Reading a nanobody interface with acylphosphatase

The starting design is a 122-residue nanobody (VHH), modelled against a loop and the neighbouring helices of its target, acylphosphatase from Desulfonatronum. All structures and effects on binding here are computed, not measured. Residues are numbered sequentially along each chain, not by an antibody scheme.

Target sequence: MTRSLNCVFAGKSASAIPGGEFKEWIVNEANNLAITGWVRSLHDDRLEVLAQGTEENLEEFRVHLLQGPPFSKVENLECKWIEYEKSFSAFELRQ

Starting design: EVQLVESGGRLVRTGGSLRLSCAASGRTSSFYAVGWFRQAPGKEREVVAAIKWQGPYTWHADFVKGRFTISRDNAKNTVYLQMNSLKPEDTAVYYCAAQQPGYPGVEGFIYWGQGTQVTVSS

Modelled complex:
Amino acid sequence: MTRSLNCVFAGKSASAIPGGEFKEWIVNEANNLAITGWVRSLHDDRLEVLAQGTEENLEEFRVHLLQGPPFSKVENLECKWIEYEKSFSAFELRQ
Amino acid sequence: EVQLVESGGRLVRTGGSLRLSCAASGRTSSFYAVGWFRQAPGKEREVVAAIKWQGPYTWHADFVKGRFTISRDNAKNTVYLQMNSLKPEDTAVYYCAAQQPGYPGVEGFIYWGQGTQVTVSS
């Protein structure tokens, strides 16, 4: 059963991870877990993720988001289960 | 039982190239990532590069970007560090280490190899 998860990286910790590599890392992690959806930057340098997949894969994805790229620490990740009517066929990097 | 074994370190001239290998054995399916670290005499150990154990994600420190490339051969459970354009400042013992899932940061690298010496002469 496909579920939807919305996650926000609060504060600047997500944007302070080297360069634009953090969004690319998120895309790679989603693809590894067959997650579809998108990641985008917000006005205040927070990142927002919409993720769709099985509940099992979404839980694993959330754990990976909390751990972050190698050598990095991610703080202030807030995720919630949501109902989302549109389905995505890929995981996209958005502006 | 997890084991990591580095090999390939040797003496090379400035400007030369060298490829290090890190052969992993045991319960490797539990790795989150594998990284290369180095430590020169009298200096603190520093992170060099890392690769996620699953998928294509890699990371390289700025001081090696464009010169060093981390890669992985899944069939051999082996991680490589291709080092080009070597400088005397690259002289160090190079270690590979594996990061545990659920343990972020350098502190999560708890499985370590014994190290391999790289020496770059003028």
């Amino acid at each position: 059963m496909t579920r939807s998860l919305n996650c926000v990286f609060a504060g600047k910790s997500a944007s302070a991870i080297p360069g634009g590599e953090f969004k690319e890392w998120i895309v790679n992690e989603a693809n590894n877990l067959a997650i579809t959806g998108w990641v985008r930057s917000l006005h205040d340098d927070r990142l927002e993720v919409l993720a769709q997949g099985t509940e099992e894969n979404l839980e694993e994805f959330r754990v990976h988001l909390l751990q972050g790229p190698p050598f990095s620490k991610v703080e202030n990740l807030e995720c919630k289960w949501i109902e989302y009517e549109k389905s995505f066929s890929a995981f996209e990097l958005r502006q | 039982e997890v084991q990591l074994v580095e090999s390939g370190g040797r003496l090379v001239r400035t400007g030369g190239s060298l490829r290090l290998s890190c052969a992993a054995s045991g319960r490797t399916s539990s790795f989150y990532a594998v990284g290369w670290f180095r430590q020169a005499p009298g200096k603190e150990r520093e992170v060099v590069a890392a690769i996620k154990w699953q998928g294509p994600y890699t990371w390289h420190a700025d001081f090696v970007k464009g010169r060093f490339t981390i890669s992985r051969d899944n069939a051999k459970n082996t991680v490589y560090l291709q080092m080009n354009s070597l400088k005397p400042e690259d002289t160090a013992v190079y270690y590979c280490a594996a990061q545990q899932p659920g343990y972020p940061g350098v502190e999560g690298f708890i499985y370590w190899g014994q190290g391999t010496q790289v020496t770059v002469s003028s």

The target's Phe71 sits among the binder's Phe37, Val47, Ala50, Trp59, Val106 and Phe109, while the adjacent Pro70 meets the binder's Ala33, Ala50, Lys52 and Tyr57. The CDR3 backbone hydrogen-bonds to target Gln67 and Ser72, and Tyr32 of CDR1 rests on target His64 and Gln67. Salt bridges join binder Lys52 to target Glu29 and binder Glu107 to target Lys73. Each mutant is made from, and compared with, the best design so far, called the working design.

How does predicted binding shift, if at all, with V106I? It hardly shifts. In CDR3, valine and the slightly larger isoleucine both lie against target Phe71, so the extra carbon seems to add little. The working design keeps Val106.

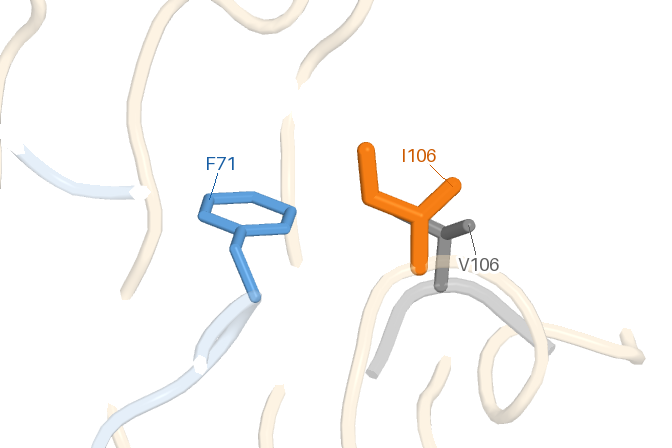
V106I beside target Phe71, with the old side chain gray, the new one orange and the target's residues blue. The close-ups each come from a single predicted structure, whose polar contacts are dashed; a bond that most other predictions lack is treated as absent in the text.

Is binding lost with Q54L, P104N and G105F? Yes, predicted binding declines sharply. Beforehand, the backbone of Gln54 in CDR2 bonds to target Asn32. In CDR3, Pro104 rests on target Gln67 and Lys73, and Gly105 pairs backbone to backbone with target Ser72. The mutant cannot be placed reliably. Replacing a rigid proline and a flexible glycine may distort the loop, but no single mutation can be blamed.

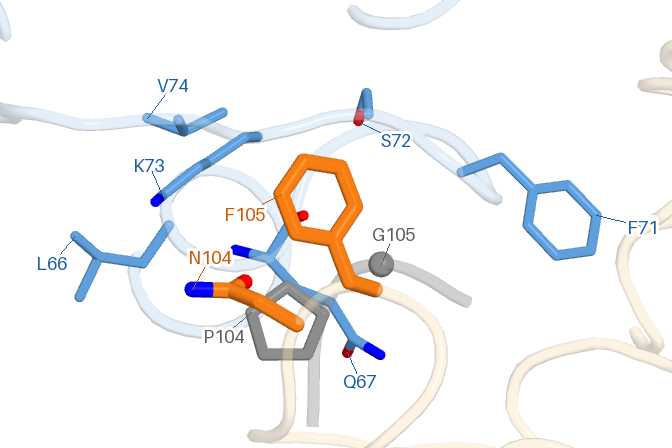
G105F and P104N near target Gln67, Phe71, Ser72 and Lys73.

Could G102Q, Y103L and P104E give the binder a tighter hold? No, the predicted hold is looser. All three original CDR3 residues meet target Gln67, with Gly102 and Tyr103 using their backbones. Such bonds depend on loop shape, which may change here, though the mutant's position is too uncertain to tell.

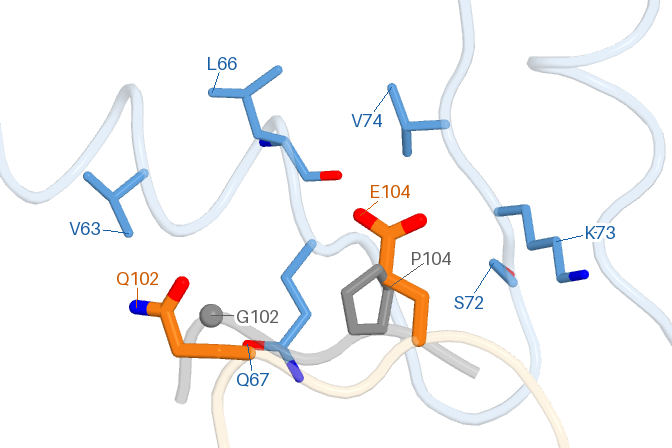
P104E and G102Q near target Val63, Gln67 and Lys73.

Is the combination of Q54N, Q100D and V106I harmful or helpful? Harmful, the prediction suggests. Binder Gln54 and Gln100 make backbone hydrogen bonds to target Asn32 and Gln67, respectively, and no dependable model shows what replaces them. V106I alone changes little, so suspicion falls on the shorter side chain at 54, the new negative charge at 100, or the combination.

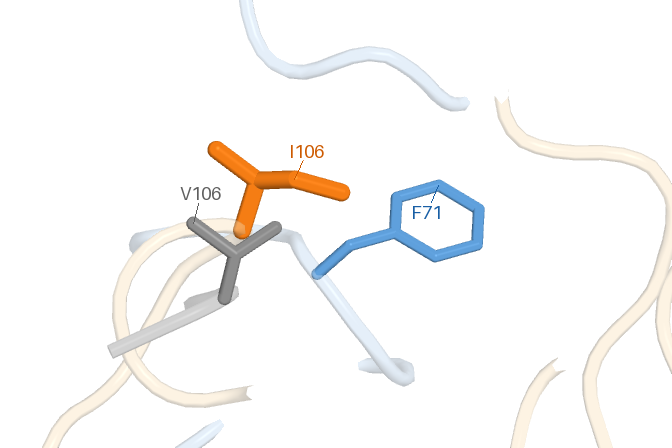
The V106I mutation of this mutant, beside target Phe71.

Is the mutant with Q99L, P104D and F109I an improvement or a regression? A regression in predicted binding. In the working design's CDR3, Gln99 only grazes the target, Pro104 meets target Gln67 and Lys73, and Phe109 lies against target Phe71. Losing either ring could matter, but the mutant has no trustworthy placement to settle the cause.

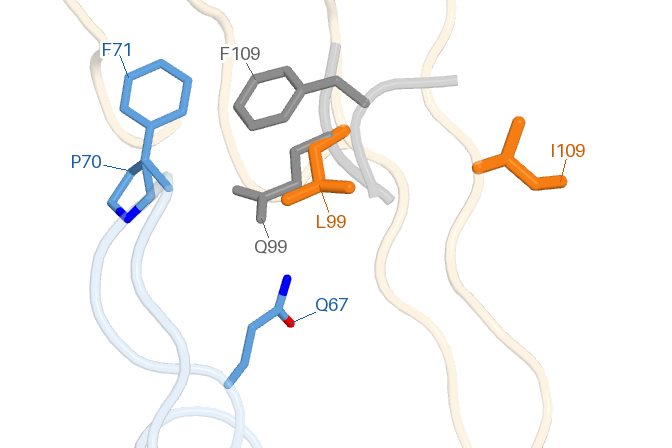
Q99L and F109I, laid onto the earlier design's pose, near target Gln67, Pro70 and Phe71.

How does predicted binding shift, if at all, with Y57R? It shifts downward. Tyr57 in CDR2 covers target Trp25, Pro69 and Pro70. Arginine's contacts are uncertain, but a flexible, charged side chain probably suits this patch of rings less well than a flat aromatic one.

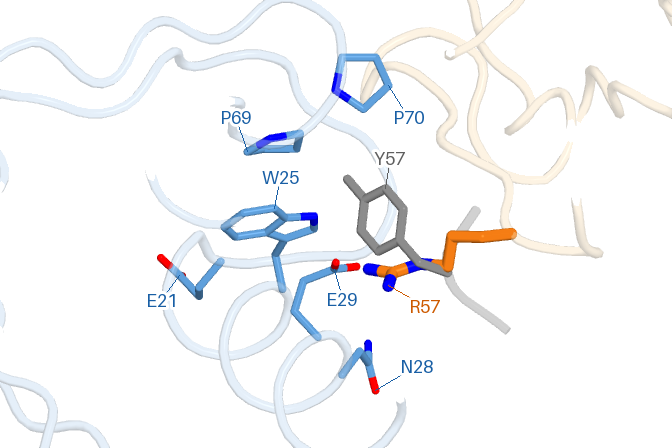
Y57R near target Trp25, Asn28, Pro69 and Pro70.

Is binding lost with V106A? No, it is predicted to be preserved. Alanine only brushes target Phe71, where valine sits against it. The other binder residues around that ring may supply enough contact. The starting design remains the working design.

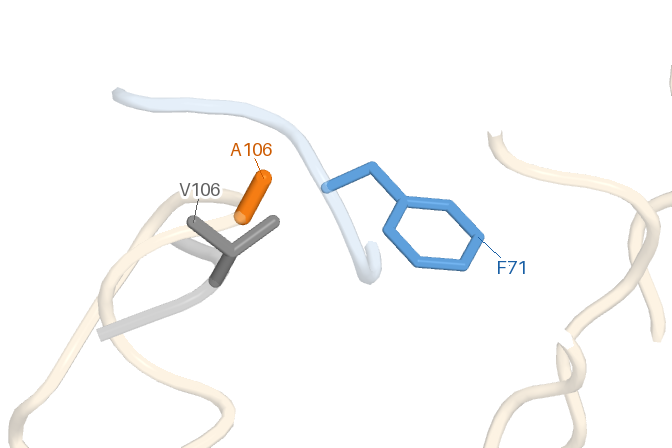
V106A beside target Phe71.

Could Y32N, G55L and Y103W tighten the hold? No, the computed hold is far looser. Binder Tyr32 lies on target His64 and Gln67 and bonds to the backbone of target His64 and Gly68. Binder Gly55 skims target Asn32, and the backbone of binder Tyr103 bonds to target Gln67. Asparagine may be too short to replace tyrosine, or the larger residues may crowd the loops; without a credible pose, these remain guesses.

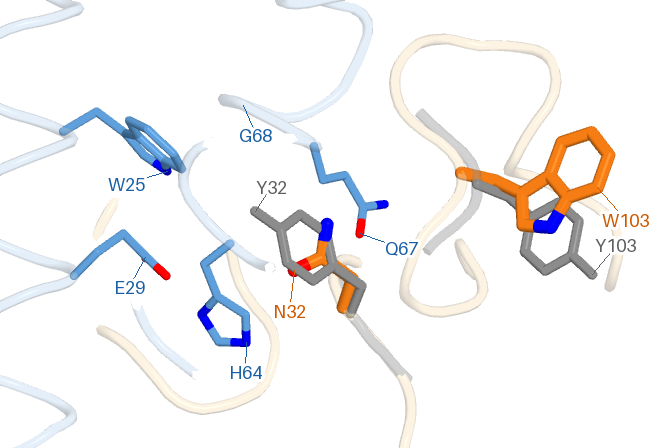
Y32N and Y103W, laid onto the earlier design's pose, near target His64, Gln67 and Gly68.

Is P101L harmful or helpful? Helpful, by the prediction, and this mutant becomes the working design. Pro101 in CDR3 grazes target Gln67, whereas leucine also reaches lightly to target Val63 and His64. Meanwhile, binder Tyr57 loses contact with target Pro69, and binder Gln100 loses its backbone bond to target Gln67. The contacts do not clearly explain the gain; a longer nonpolar side chain or a freer backbone may contribute.

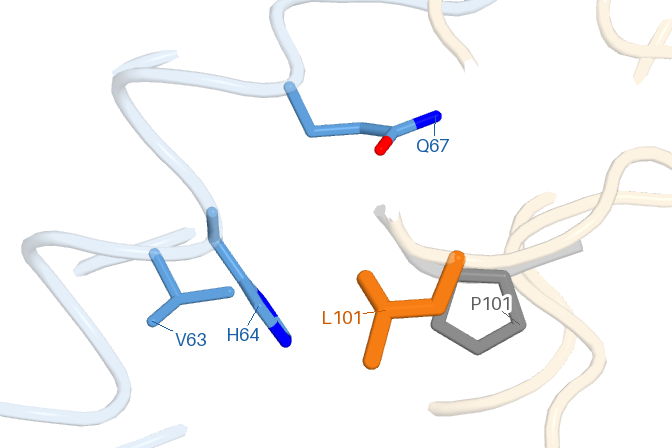
P101L near target Val63, His64 and Gln67.

Is Y103L an improvement or a regression over the working design? Neither; its predicted binding is on par. Leucine keeps the backbone hydrogen bond to target Gln67, which presumably needs no aromatic ring, and binder Gln100 regains its bond to the same residue. The working design is unchanged.

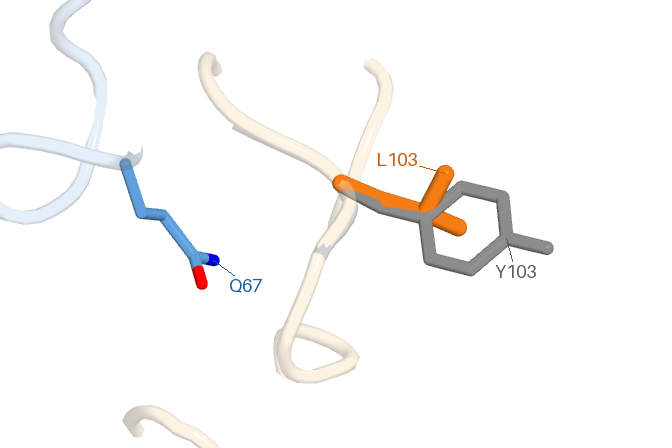
Y103L beside target Gln67.

Which way, if any, does Y57T move predicted binding? Downward. Binder Tyr57 now lies against target Trp25, Asn28 and Pro70, while threonine offers a hydrogen bond to Asn28 instead. Among other rearrangements, binder Trp59 leaves target Phe71 for target Trp25 and Pro69. Together with the arginine result, this suggests that position 57 benefits from a broad aromatic face.

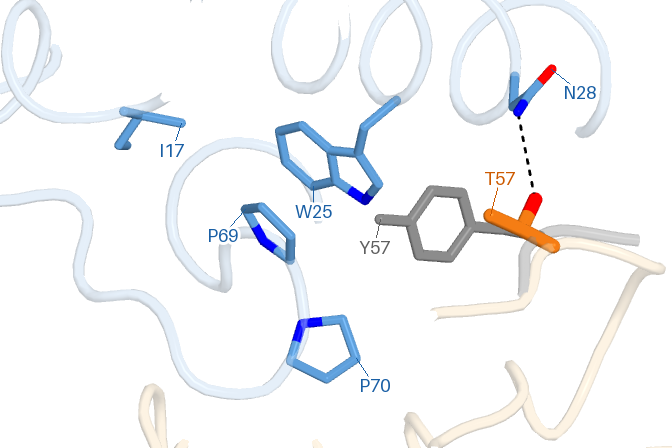
Y57T near target Trp25, Asn28, Pro69 and Pro70.

Is binding lost with Y32W, Q99S and F109L? Yes, modelled binding falls steeply, and the binder changes position. Its Trp32 still meets target His64 and Gln67 but lacks tyrosine's bond to the backbone of target Gly68. Binder Ser99 and Ala97 now contact target Phe71, while binder Leu109 loses phenylalanine's contact there. Backbone bonds from binder Tyr103 and Gly105 also disappear, so the damage seems spread across the interface.

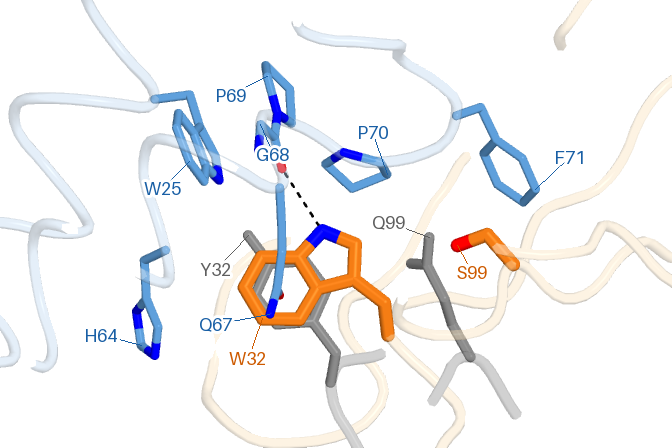
Y32W and Q99S near target His64, Gln67, Gly68 and Phe71.

Could V106I give a tighter hold now that Leu101 is present? No, the expected hold stays similar. Isoleucine again takes valine's place against target Phe71 without adding a new contact, and the working design stays as it is.

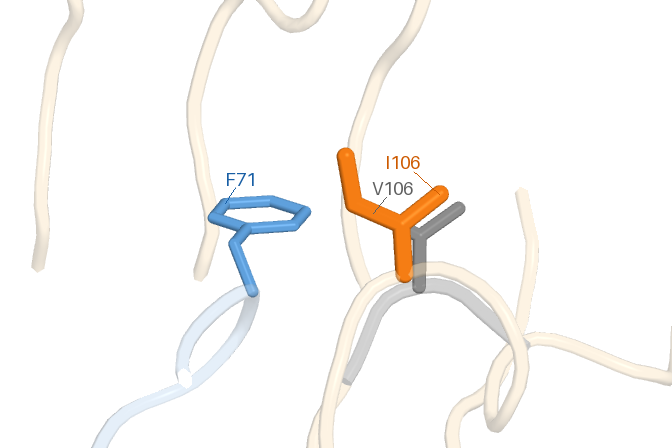
V106I next to target Phe71.

Is W59Y harmful or helpful? Neither, as computed. Tyrosine keeps this CDR2 position against target Phe71, suggesting that a smaller aromatic ring suffices. Binder Gln99 and Phe109 gain contacts with target Pro70 without evident benefit, and Trp59 stays.

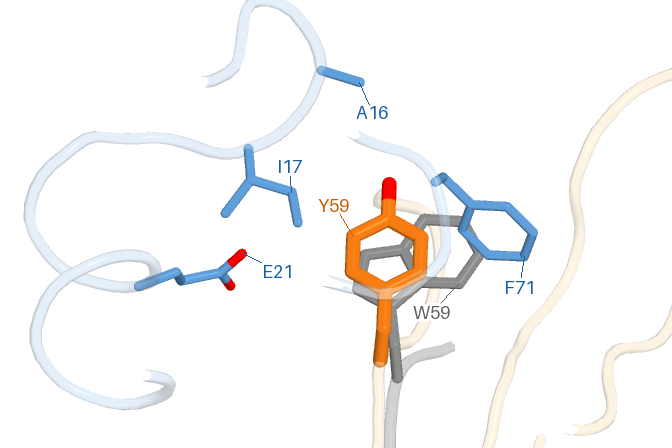
W59Y near target Ile17, Glu21 and Phe71.

Is the mutant with K52R, Y103L and V106I an improvement or a regression? An improvement in predicted binding, and all three mutations enter the working design. Arg52 in CDR2 keeps lysine's salt bridge to target Glu29 and also lies against that residue, perhaps helped by its broad, flat charged group. Binder Leu103 and Ile106 retain their predecessors' contacts. Elsewhere, binder Tyr32 gains a hydrogen bond to target Trp25, and the backbone of binder Gln54 regains one to target Asn32. Since Y103L and V106I each change little alone, K52R is the likeliest contributor, though it is not tested by itself.

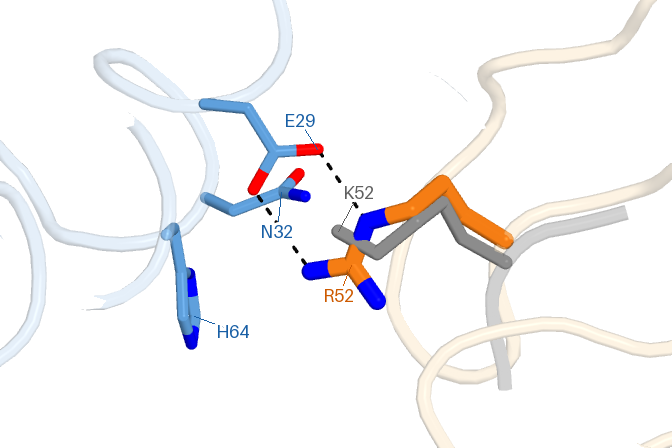
K52R near target Glu29, Asn32 and His64.

How does predicted binding shift, if at all, with R52L, Q99S and G102H? It shifts far downward, and the binder sits differently. Its Leu52 touches target Pro70 but cannot form the salt bridge to target Glu29, and its Ser99 has no lasting contact. Binder His102 trades glycine's backbone bond to target Gln67 for a bond to target Glu29 and contact with target His64. Binder Tyr32 also lets go of target Gln67 and Gly68. The lost charge pair is one plausible cause among several.

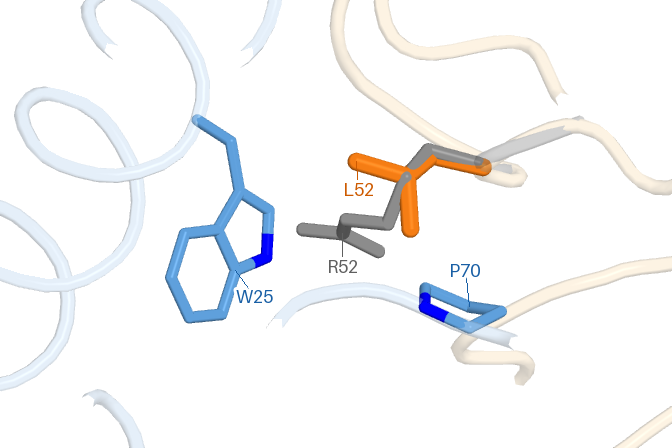
R52L, with the old binder laid onto the new pose, near target Trp25 and Pro70.

Is binding lost with P104L, G105N and I106L? Yes, predicted binding declines greatly. Binder Leu104 still meets target Gln67, and binder Leu106 still meets target Phe71. However, binder Asn105 rests on target Lys73 in place of glycine's backbone bond to target Ser72, and binder Glu107 loses its salt bridge to Lys73. New CDR2 bonds to target Asn28 do not compensate. The proline and glycine probably shape this turn, although neither is changed alone.

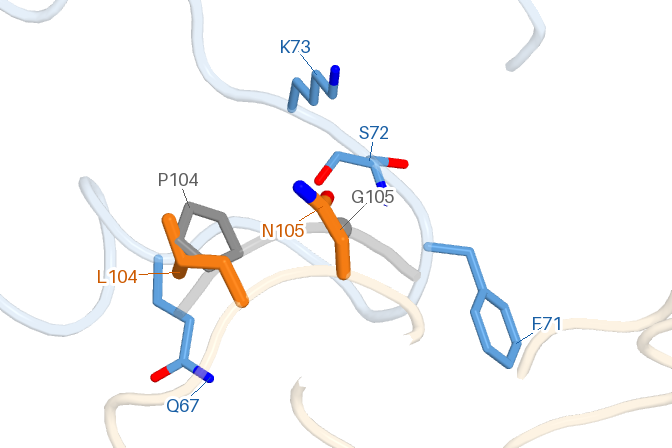
P104L and G105N near target Gln67, Phe71, Ser72 and Lys73.

The best design overall carries K52R, P101L, Y103L and V106I. It is predicted to bind far better than the starting design, with moderate confidence in its modelled interface.

Final design: EVQLVESGGRLVRTGGSLRLSCAASGRTSSFYAVGWFRQAPGKEREVVAAIRWQGPYTWHADFVKGRFTISRDNAKNTVYLQMNSLKPEDTAVYYCAAQQLGLPGIEGFIYWGQGTQVTVSS

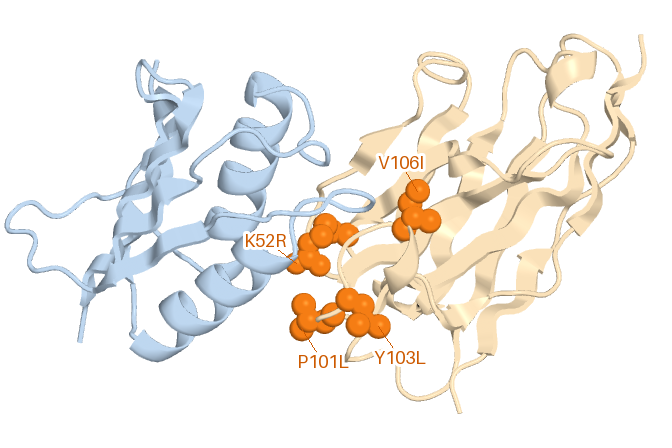
The whole final complex, with the target pale blue, the binder pale orange and the side chains that differ from the start as orange spheres.

The predictions favor a binder that surrounds target Pro70 and Phe71 with nonpolar and aromatic side chains, here Ala33, Phe37, Val47, Ala50, Tyr57, Trp59, Ile106 and Phe109. Position 106 accepts alanine, valine or isoleucine, and 59 accepts tyrosine, but 57 prefers tyrosine to arginine or threonine. Around this core, they favor a positive side chain at 52, probably best as arginine, facing target Glu29, and leucine over proline at 101. The best model also has binder Tyr32 bonding to target Trp25 and Gly68, and salt bridges from binder Glu107 and Lys65 to target Lys73 and Glu21, respectively.

They also favor a CDR3 whose backbone reaches target Gln67 and Ser72, with Gly102, Pro104 and Gly105 retained and either tyrosine or leucine at 103. The changes to avoid, on the less certain evidence of combined mutations, are replacing those glycines or that proline, removing the charge at 52, and giving up Tyr32 or Phe109.